Q: The site on small ribosomal subunit protein uS19 from Methanobrevibacter smithii mixes charged side chains, exposed backbone and small hydrophobic patches. How can a nanobody cover the greasy parts while satisfying the polar groups it strips of water?

The target sequence is: MARKIFKYKGYTLEELQDMSLEEVMELFPARQRRSLKRGFLPRQQIVLDKMRKLNKEGSKDGRPVVIRTHCRDMIVLPEMVGTTFGIYNGQNFVEVTIEPEMIGCYFGEFAPTRQKVQHGDPGMGATRSSMFVPLK

The starting nanobody is: QWQLVESGGGLVQAGGSLRLSCTASGFDLGYRNMAWYRQTAGNEREWVAFIYVNGNANYAKSVKGRFTISRDNAKNTVYLQMNSLKPEDTAVYYCATYVSGGPRGGDYHWGQGTPVTVSS

This is the structural model for those sequences.
Amino acid sequence: MARKIFKYKGYTLEELQDMSLEEVMELFPARQRRSLKRGFLPRQQIVLDKMRKLNKEGSKDGRPVVIRTHCRDMIVLPEMVGTTFGIYNGQNFVEVTIEPEMIGCYFGEFAPTRQKVQHGDPGMGATRSSMFVPLK
Amino acid sequence: QWQLVESGGGLVQAGGSLRLSCTASGFDLGYRNMAWYRQTAGNEREWVAFIYVNGNANYAKSVKGRFTISRDNAKNTVYLQMNSLKPEDTAVYYCATYVSGGPRGGDYHWGQGTPVTVSS
Repeated sequence: MARKIFKYKGYTLEELQDMSLEEVMELFPARQRRSLKRGFLPRQQIVLDKMRKLNKEGSKDGRPVVIRTHCRDMIVLPEMVGTTFGIYNGQNFVEVTIEPEMIGCYFGEFAPTRQKVQHGDPGMGATRSSMFVPLK
Repeated sequence: QWQLVESGGGLVQAGGSLRLSCTASGFDLGYRNMAWYRQTAGNEREWVAFIYVNGNANYAKSVKGRFTISRDNAKNTVYLQMNSLKPEDTAVYYCATYVSGGPRGGDYHWGQGTPVTVSS
């Protein structure tokens, strides 16, 4: 019955959203932290600016807004929770609404690239047990 | 599994007030942006108000200054306080949250609605 409250390294979402970027990045794995300390690329900054404007001002007429981006290397920040992004996977913009459990992950993790079905074999094809499902 | 249940609708005189509630189950509405819409017979649903995870809100022009959206995360409930009601506000009111659908896009998940009638 008790409400499950999200925690990241002991912090609630509200606490994470009150932190500066510098404070938040110290909680992330070393790869993410190093990337964030280097700063955002211009196209990443455009995504961040759009999201922050949306969070401050809302959209025109309250329509749901999907922020489309090719920035698969963008790291999910606490201030992004609730925002819907369309993340490019090489063919389509995959719609993803950010949940708290996604914090610290890369955008590309939620928009897998298209994979060809593999009919390869670990040996002779006659021993393959899969019917129409490719080997794993 | 996900449910949104609106309540608090009813009959009210023009100039009166009414408070709608929408309680969520199956998800935590504190981590999602939430909206109120309304619908009159024979028409498409019309956006009324929106509240963001960070607590910011925005409103349709027709209700700005009269309606207030708010939420109580501990009760998993979003509210619509409607003041200075007009006959034009008569509608079925729905709460909603956007559910992303991956490469095919997304759609709103809706409650069943609560009817509001404003008599002149």

A: We can compare variants, each against the running best, numbering residues sequentially along each chain. All structures and binding effects here are computed, and would need confirming by experiment.

Q: The first round puts tyrosine in place of the binder's Arg32 in CDR1 and leucine in place of Asn54 in CDR2. Is binding up, down or flat?

A: Up, by prediction, and both mutations enter the running best. The old residues only graze the target. Tyr32 lies against target Thr97 and hydrogen-bonds to Glu99, while Leu54 meets target Gln17, Asn55 and Glu79. Fuller surface coverage probably helps, though neither mutation can take sole credit.

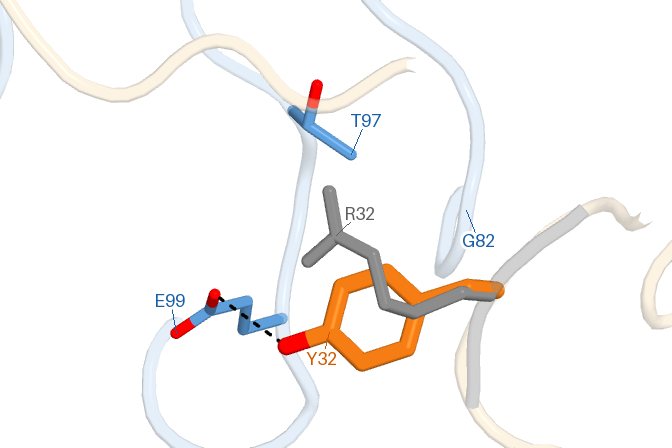
Tyrosine in place of Arg32 near target Thr97 and Glu99, with the old side chain gray, the new one orange and target residues blue. In every panel, a dashed line is a polar contact in that particular model; the description keeps to bonds found in a majority of the models.

Q: With phenylalanine in place of Leu54 and aspartate in place of Pro103 in CDR3, does the nanobody bind less well?

A: Yes, far less well in the prediction. Leu54 has several partners and Pro103 skims target Val94, but the variant cannot be placed reliably, so no new contacts explain the drop.

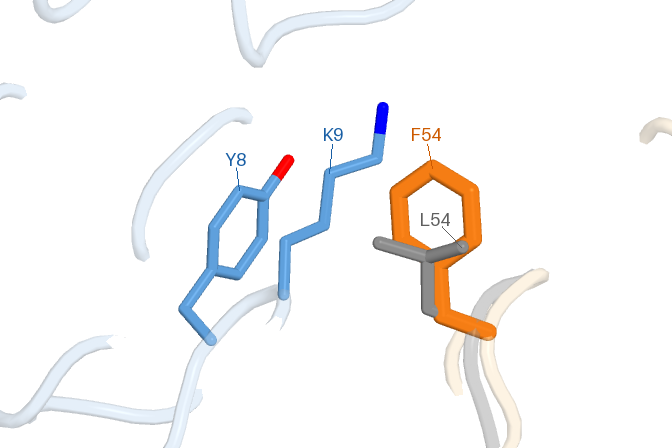
Phenylalanine in place of Leu54, with target Tyr8 and Lys9 and the old binder laid onto the new pose.

Q: How would you characterise histidine in place of Gly101 in CDR3?

A: Slightly favourable for computed binding, and it is kept. Glycine brushes target Glu95, and histidine brushes both Glu95 and Glu99. A hydrogen-bond donor may suit these acidic neighbours, but such faint contacts explain little.

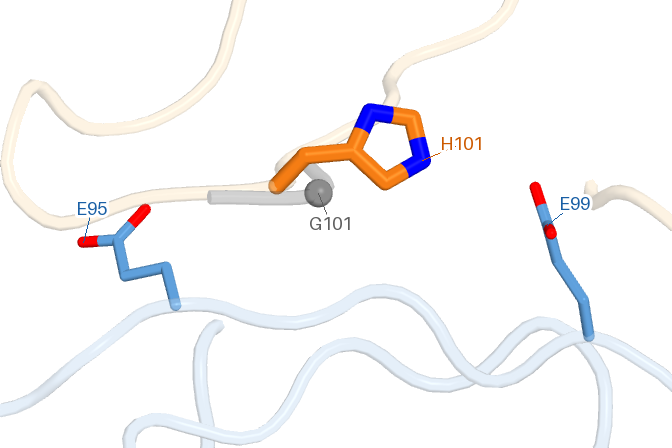
Histidine in place of Gly101, beside target Glu95 and Glu99.

Q: Is binding enhanced by lysine in place of Leu54 and glycine in place of Ser100 in CDR3?

A: No, it is predicted to slip slightly. Lysine touches target Gln17 as leucine does. Glycine retains one hydrogen bond to target Thr97, but loses serine's backbone pairing there and its contacts with Glu95, perhaps because the loop becomes more flexible.

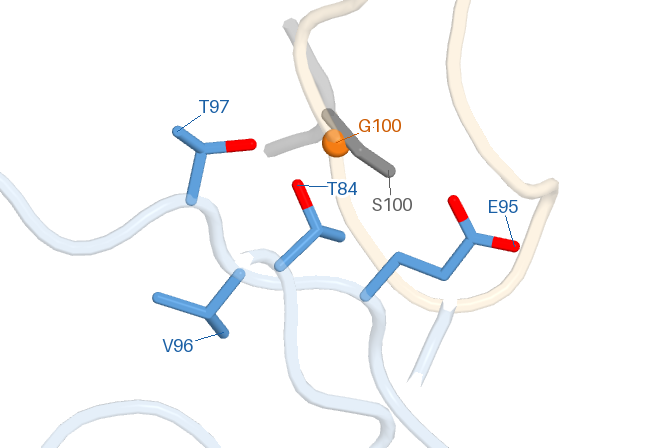
Glycine in place of Ser100, beside target Glu95, Val96 and Thr97.

Q: Does isoleucine in place of Asn58 in CDR2, with histidine in place of Ser100, strengthen binding?

A: No, modelled binding gets far weaker, and no dependable complex emerges. In the running best, Asn58 hydrogen-bonds to the backbone of target Ser59, and Ser100 to target Glu95 and Thr97. Histidine may crowd that strand, although isoleucine could also contribute.

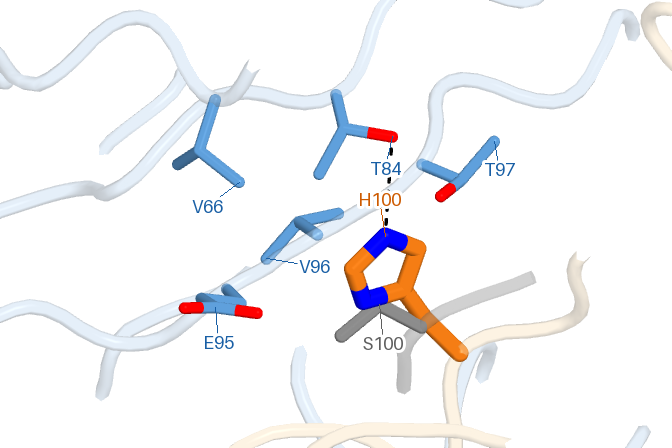
Histidine in place of Ser100, with target Thr84, Glu95 and Thr97.

Q: Up, down or flat with asparagine in place of Leu54 and proline in place of Gly102 in CDR3?

A: Flat, as computed, so the running best stands. Asparagine only grazes target Gln17, where leucine packs. Proline gives up glycine's backbone hydrogen bond to target Glu95 but rests against Val94 and Val96. That hydrophobic contact may offset the losses, which include a salt bridge from binder Asp28 to target Arg3.

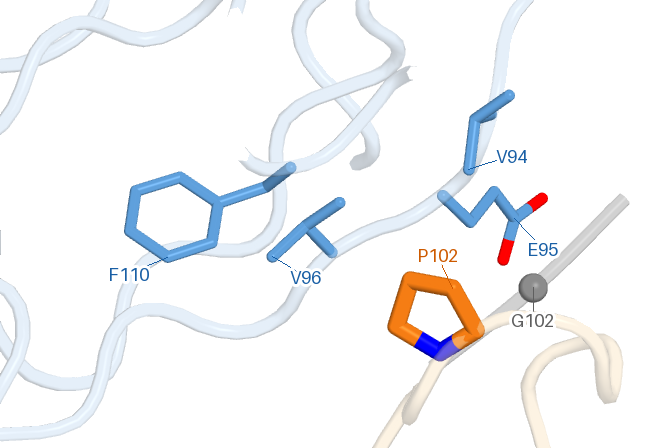
Proline in place of Gly102, beside target Val94, Glu95 and Val96.

Q: Does binding suffer with alanine in place of Ser100 and phenylalanine in place of Tyr108, both in CDR3?

A: No, it is predicted to improve slightly, and both carry forward. Each mutation removes a hydroxyl. Alanine loses serine's hydrogen bond to target Glu95, but nestles against Glu95 and Val96 and keeps the backbone bonds to Thr97. Phenylalanine covers target Pro64 as tyrosine does. Neither hydroxyl appears necessary.

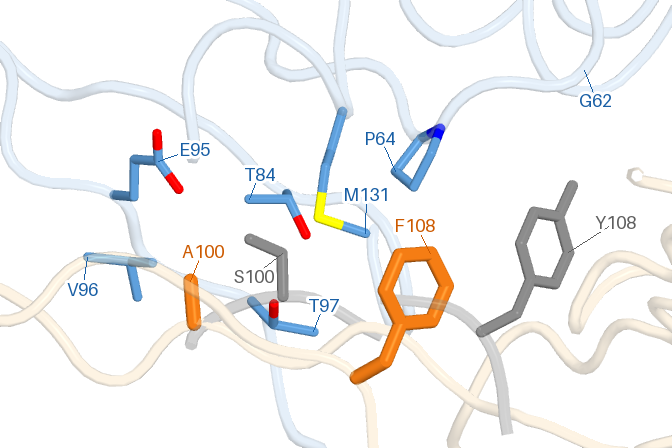
Alanine in place of Ser100 and phenylalanine in place of Tyr108, with target Pro64, Glu95 and Thr97.

Q: What is the effect of glycine in place of Leu54 and serine in place of Gly106 in CDR3?

A: Unfavourable: predicted binding suffers. Removing leucine's side chain sacrifices packing against target Gln17 and Glu79, and Ser106 lacks the hydrogen bond that the Gly106 backbone makes to target Glu95. Either loss could matter.

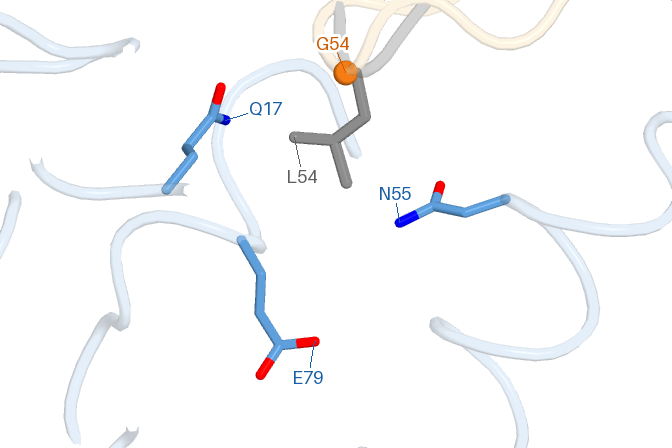
Glycine in place of Leu54, near target Gln17, Asn55 and Glu79.

Q: Is binding enhanced by lysine in place of Tyr98 and leucine in place of Gly102, both in CDR3?

A: No, it is greatly diminished in the model, with no trustworthy arrangement of the partners. Tyr98 normally leans on target Pro64, and both it and Gly102 hydrogen-bond to target Glu95. Lysine might complement that acid's charge but cannot supply a ring's flat face. The two mutations' effects remain entangled.

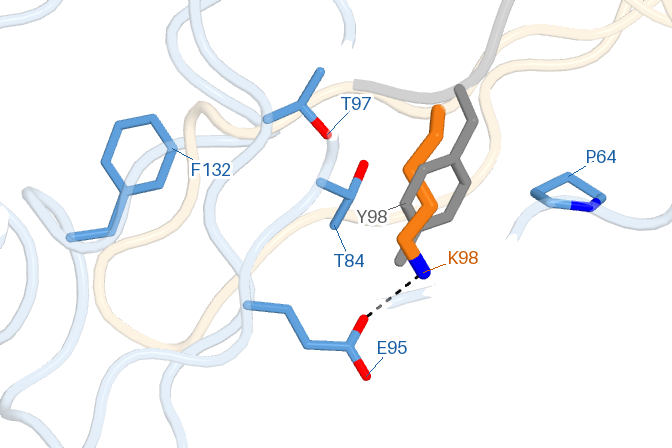
Lysine in place of Tyr98, with target Pro64, Thr84 and Glu95.

Q: Does arginine in place of Asn58 strengthen binding?

A: No, binding is expected to weaken. The hydrogen bond moves from the backbone of target Ser59 to that of Glu57, while contact with target Gly58 persists. These contacts do not clearly explain the decline, though immobilising a long, flexible side chain may be costly.

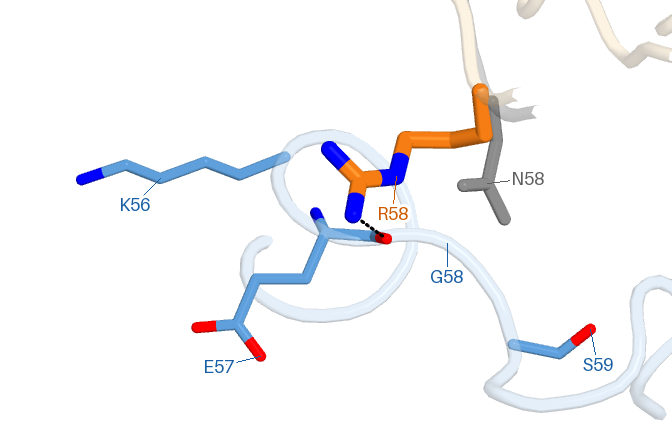
Arginine in place of Asn58, beside target Glu57, Gly58 and Ser59.

Q: Which way does binding go with glutamine in place of Tyr52 in CDR2 and serine in place of Gly106?

A: The prediction is flat, and neither is kept. Tyrosine lies against the target's own Leu54 and Gly58, whereas glutamine hydrogen-bonds to that leucine's backbone and touches target Asn55. Ser106 again forfeits the bond to target Glu95, a loss that seems tolerable or compensated here.

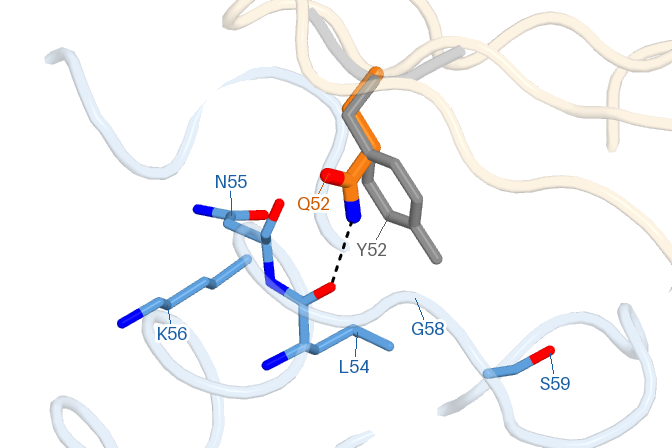
Glutamine in place of Tyr52, beside target Leu54, Asn55 and Gly58.

Q: Does a variant with isoleucine in place of Tyr52 and histidine in place of Asn58 bind less well?

A: No, it is predicted to bind better and becomes the running best. Ile52 trades tyrosine's contacts for target Asn55. His58 hydrogen-bonds to the backbone of target Asn55 instead of Ser59, and lies along Lys56, Glu57 and Gly58. Together they seem to fit this helix end more closely.

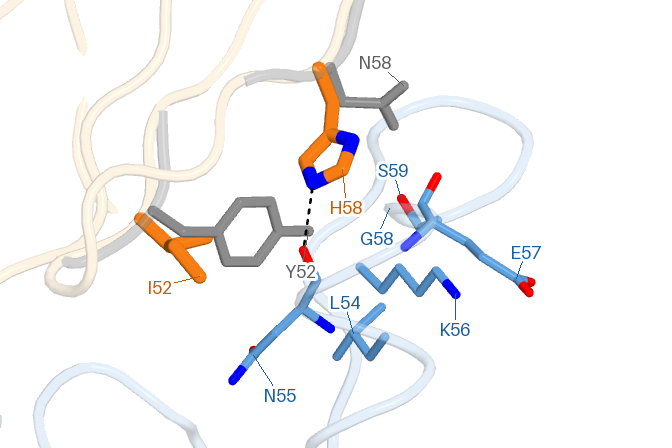
Isoleucine in place of Tyr52 and histidine in place of Asn58, with target Leu54 through Ser59.

Q: How would you characterise asparagine in place of His58 with tryptophan in place of Phe108?

A: Unfavourable for modelled binding. Asparagine bonds to the backbone of target Glu57 rather than Asn55 and covers less of the helix end. Tryptophan still meets target Pro64. That is consistent with histidine being useful, but the larger ring at 108 may carry its own cost.

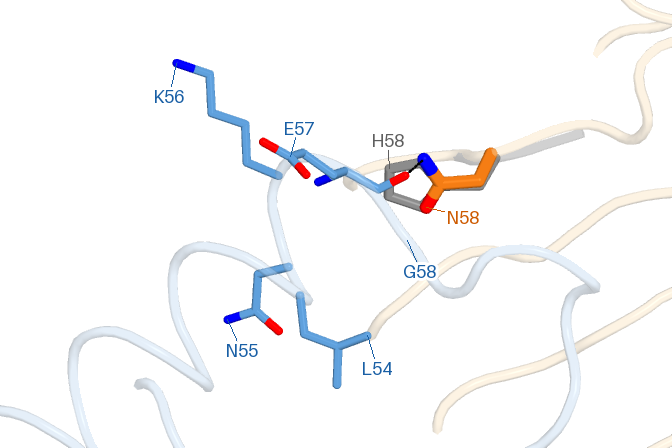
Asparagine in place of His58, beside target Asn55 through Gly58.

Q: Is binding enhanced by arginine in place of Ala100?

A: No, computed binding falls sharply, and the nanobody finds no reliable position. Alanine sits against target Glu95 with its backbone bonded to Thr97. This mutation comes alone, and it suggests that such a close approach leaves no room for bulk, even a positive side chain beside an acid.

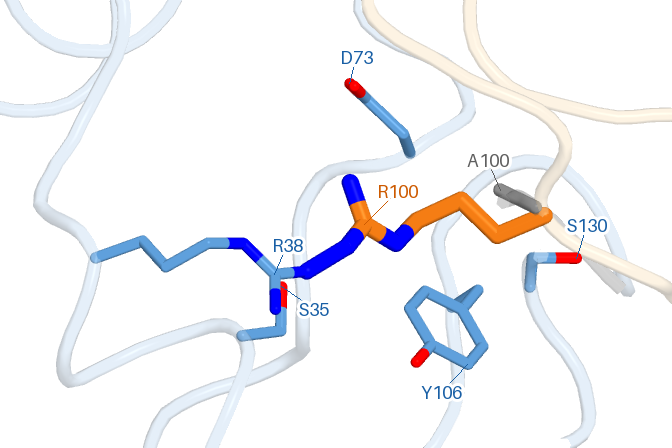
Arginine in place of Ala100, with target Arg38, Asp73 and Tyr106 and the old binder laid onto the new pose.

Q: Does leucine in place of Phe108 strengthen binding?

A: No, predicted binding stays about the same, and phenylalanine remains. Leucine loses steady contact with target Pro64, while binder Pro103 picks up target Ser130 and Val133. Either the ring contributes little or those contacts compensate.

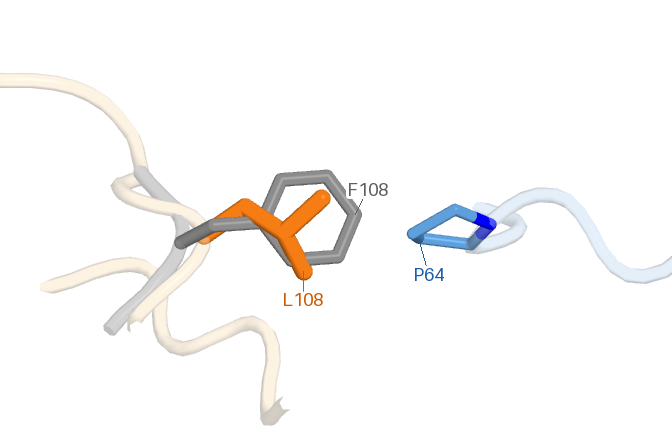
Leucine in place of Phe108, near target Pro64.

Q: Up, down or flat with phenylalanine in place of Leu54 and valine in place of Gly102?

A: Down, by prediction. Phenylalanine keeps leucine's partners, target Gln17 and Glu79, and adds Leu13. Valine reaches target Val94 and Val96 but loses glycine's backbone bond to Glu95. The extra packing brings no net benefit, and the contacts leave the cause unsettled.

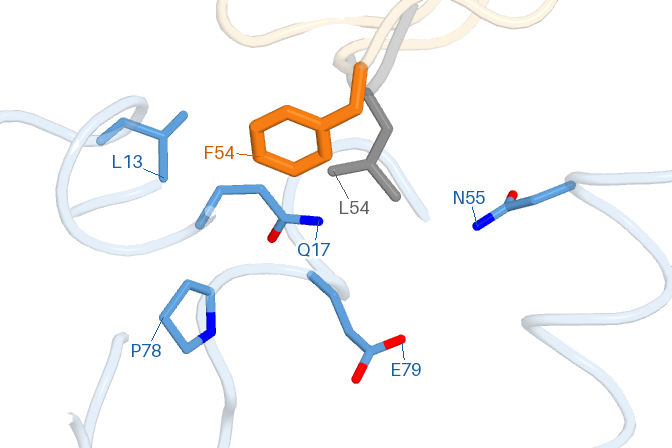
Phenylalanine in place of Leu54, beside target Leu13, Gln17 and Glu79.

Q: Is binding poorer with asparagine in place of Tyr32 and tyrosine in place of Gly105 in CDR3?

A: No, it is modelled as about equal, and the running best stands. Asn32 loses tyrosine's hold on target Glu99. Tyr105 presses against target Glu95, which glycine only skims, and binder Arg104 gains a hydrogen bond to target Asn92 as binder Gly102 loses its own. Gains and losses may cancel.

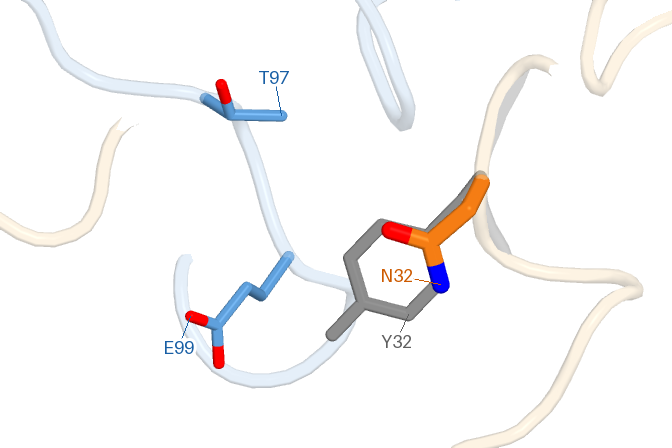
Asparagine in place of Tyr32, near target Thr97 and Glu99.

Q: What is the effect of tyrosine in place of Gly102 and phenylalanine in place of Arg104 in CDR3?

A: Neutral for predicted binding, so neither is kept. Tyr102 exchanges the backbone bond to target Glu95 for contact with Val94, Pro112 and Gln115. Phe104 reaches target Gln118, Pro122 and Met124, whereas arginine has no steady partner. The nanobody shifts, apparently into a different but comparable fit.

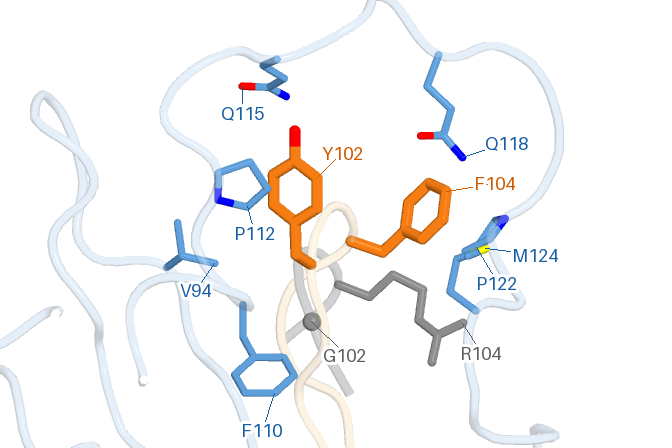
Tyrosine in place of Gly102 and phenylalanine in place of Arg104, with target Val94, Pro112, Pro122 and Met124.

Q: Which design comes out best overall?

A: The one from round twelve, carrying Tyr32, Ile52, Leu54, His58, Ala100, His101 and Phe108. It is predicted to bind far better than the start, with a confidently modelled interface.

Its sequence is: QWQLVESGGGLVQAGGSLRLSCTASGFDLGYYNMAWYRQTAGNEREWVAFIIVLGNAHYAKSVKGRFTISRDNAKNTVYLQMNSLKPEDTAVYYCATYVAHGPRGGDFHWGQGTPVTVSS

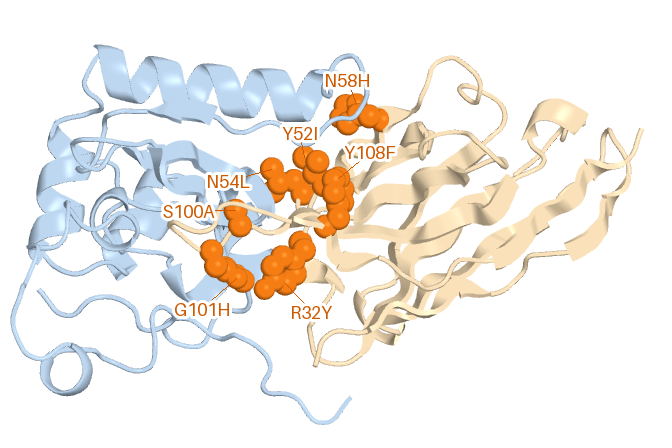
The whole final complex, with the target pale blue, the binder pale orange and side chains that differ from the start as orange spheres.

Q: What does this target want from a binder?

A: The predictions favour a CDR3 that lies close along the target strand from Glu95 to Thr97. That calls for a small residue at binder position 100, preferably alanine or serine. Tyr98 and the backbones of Gly102 and Gly106 hydrogen-bond to target Glu95, while Tyr32 and His101 bond to target Glu99.

In CDR2, they favour isoleucine at 52 paired with histidine at 58 around target Asn55, and a medium-sized hydrophobic leucine at 54. Binder Tyr31 on target Phe6, Leu13 and Pro100, and binder Trp47 on target Asp61 and Gly62, add aromatic packing that no round tests.

They disfavour arginine at binder position 58 and especially at 100. Phenylalanine at 54, lysine at 98 and histidine at 100 also look risky, though each appears only alongside another mutation. Extra aromatic contacts from positions 102, 104 and 105 bring no predicted gain in the combinations tried.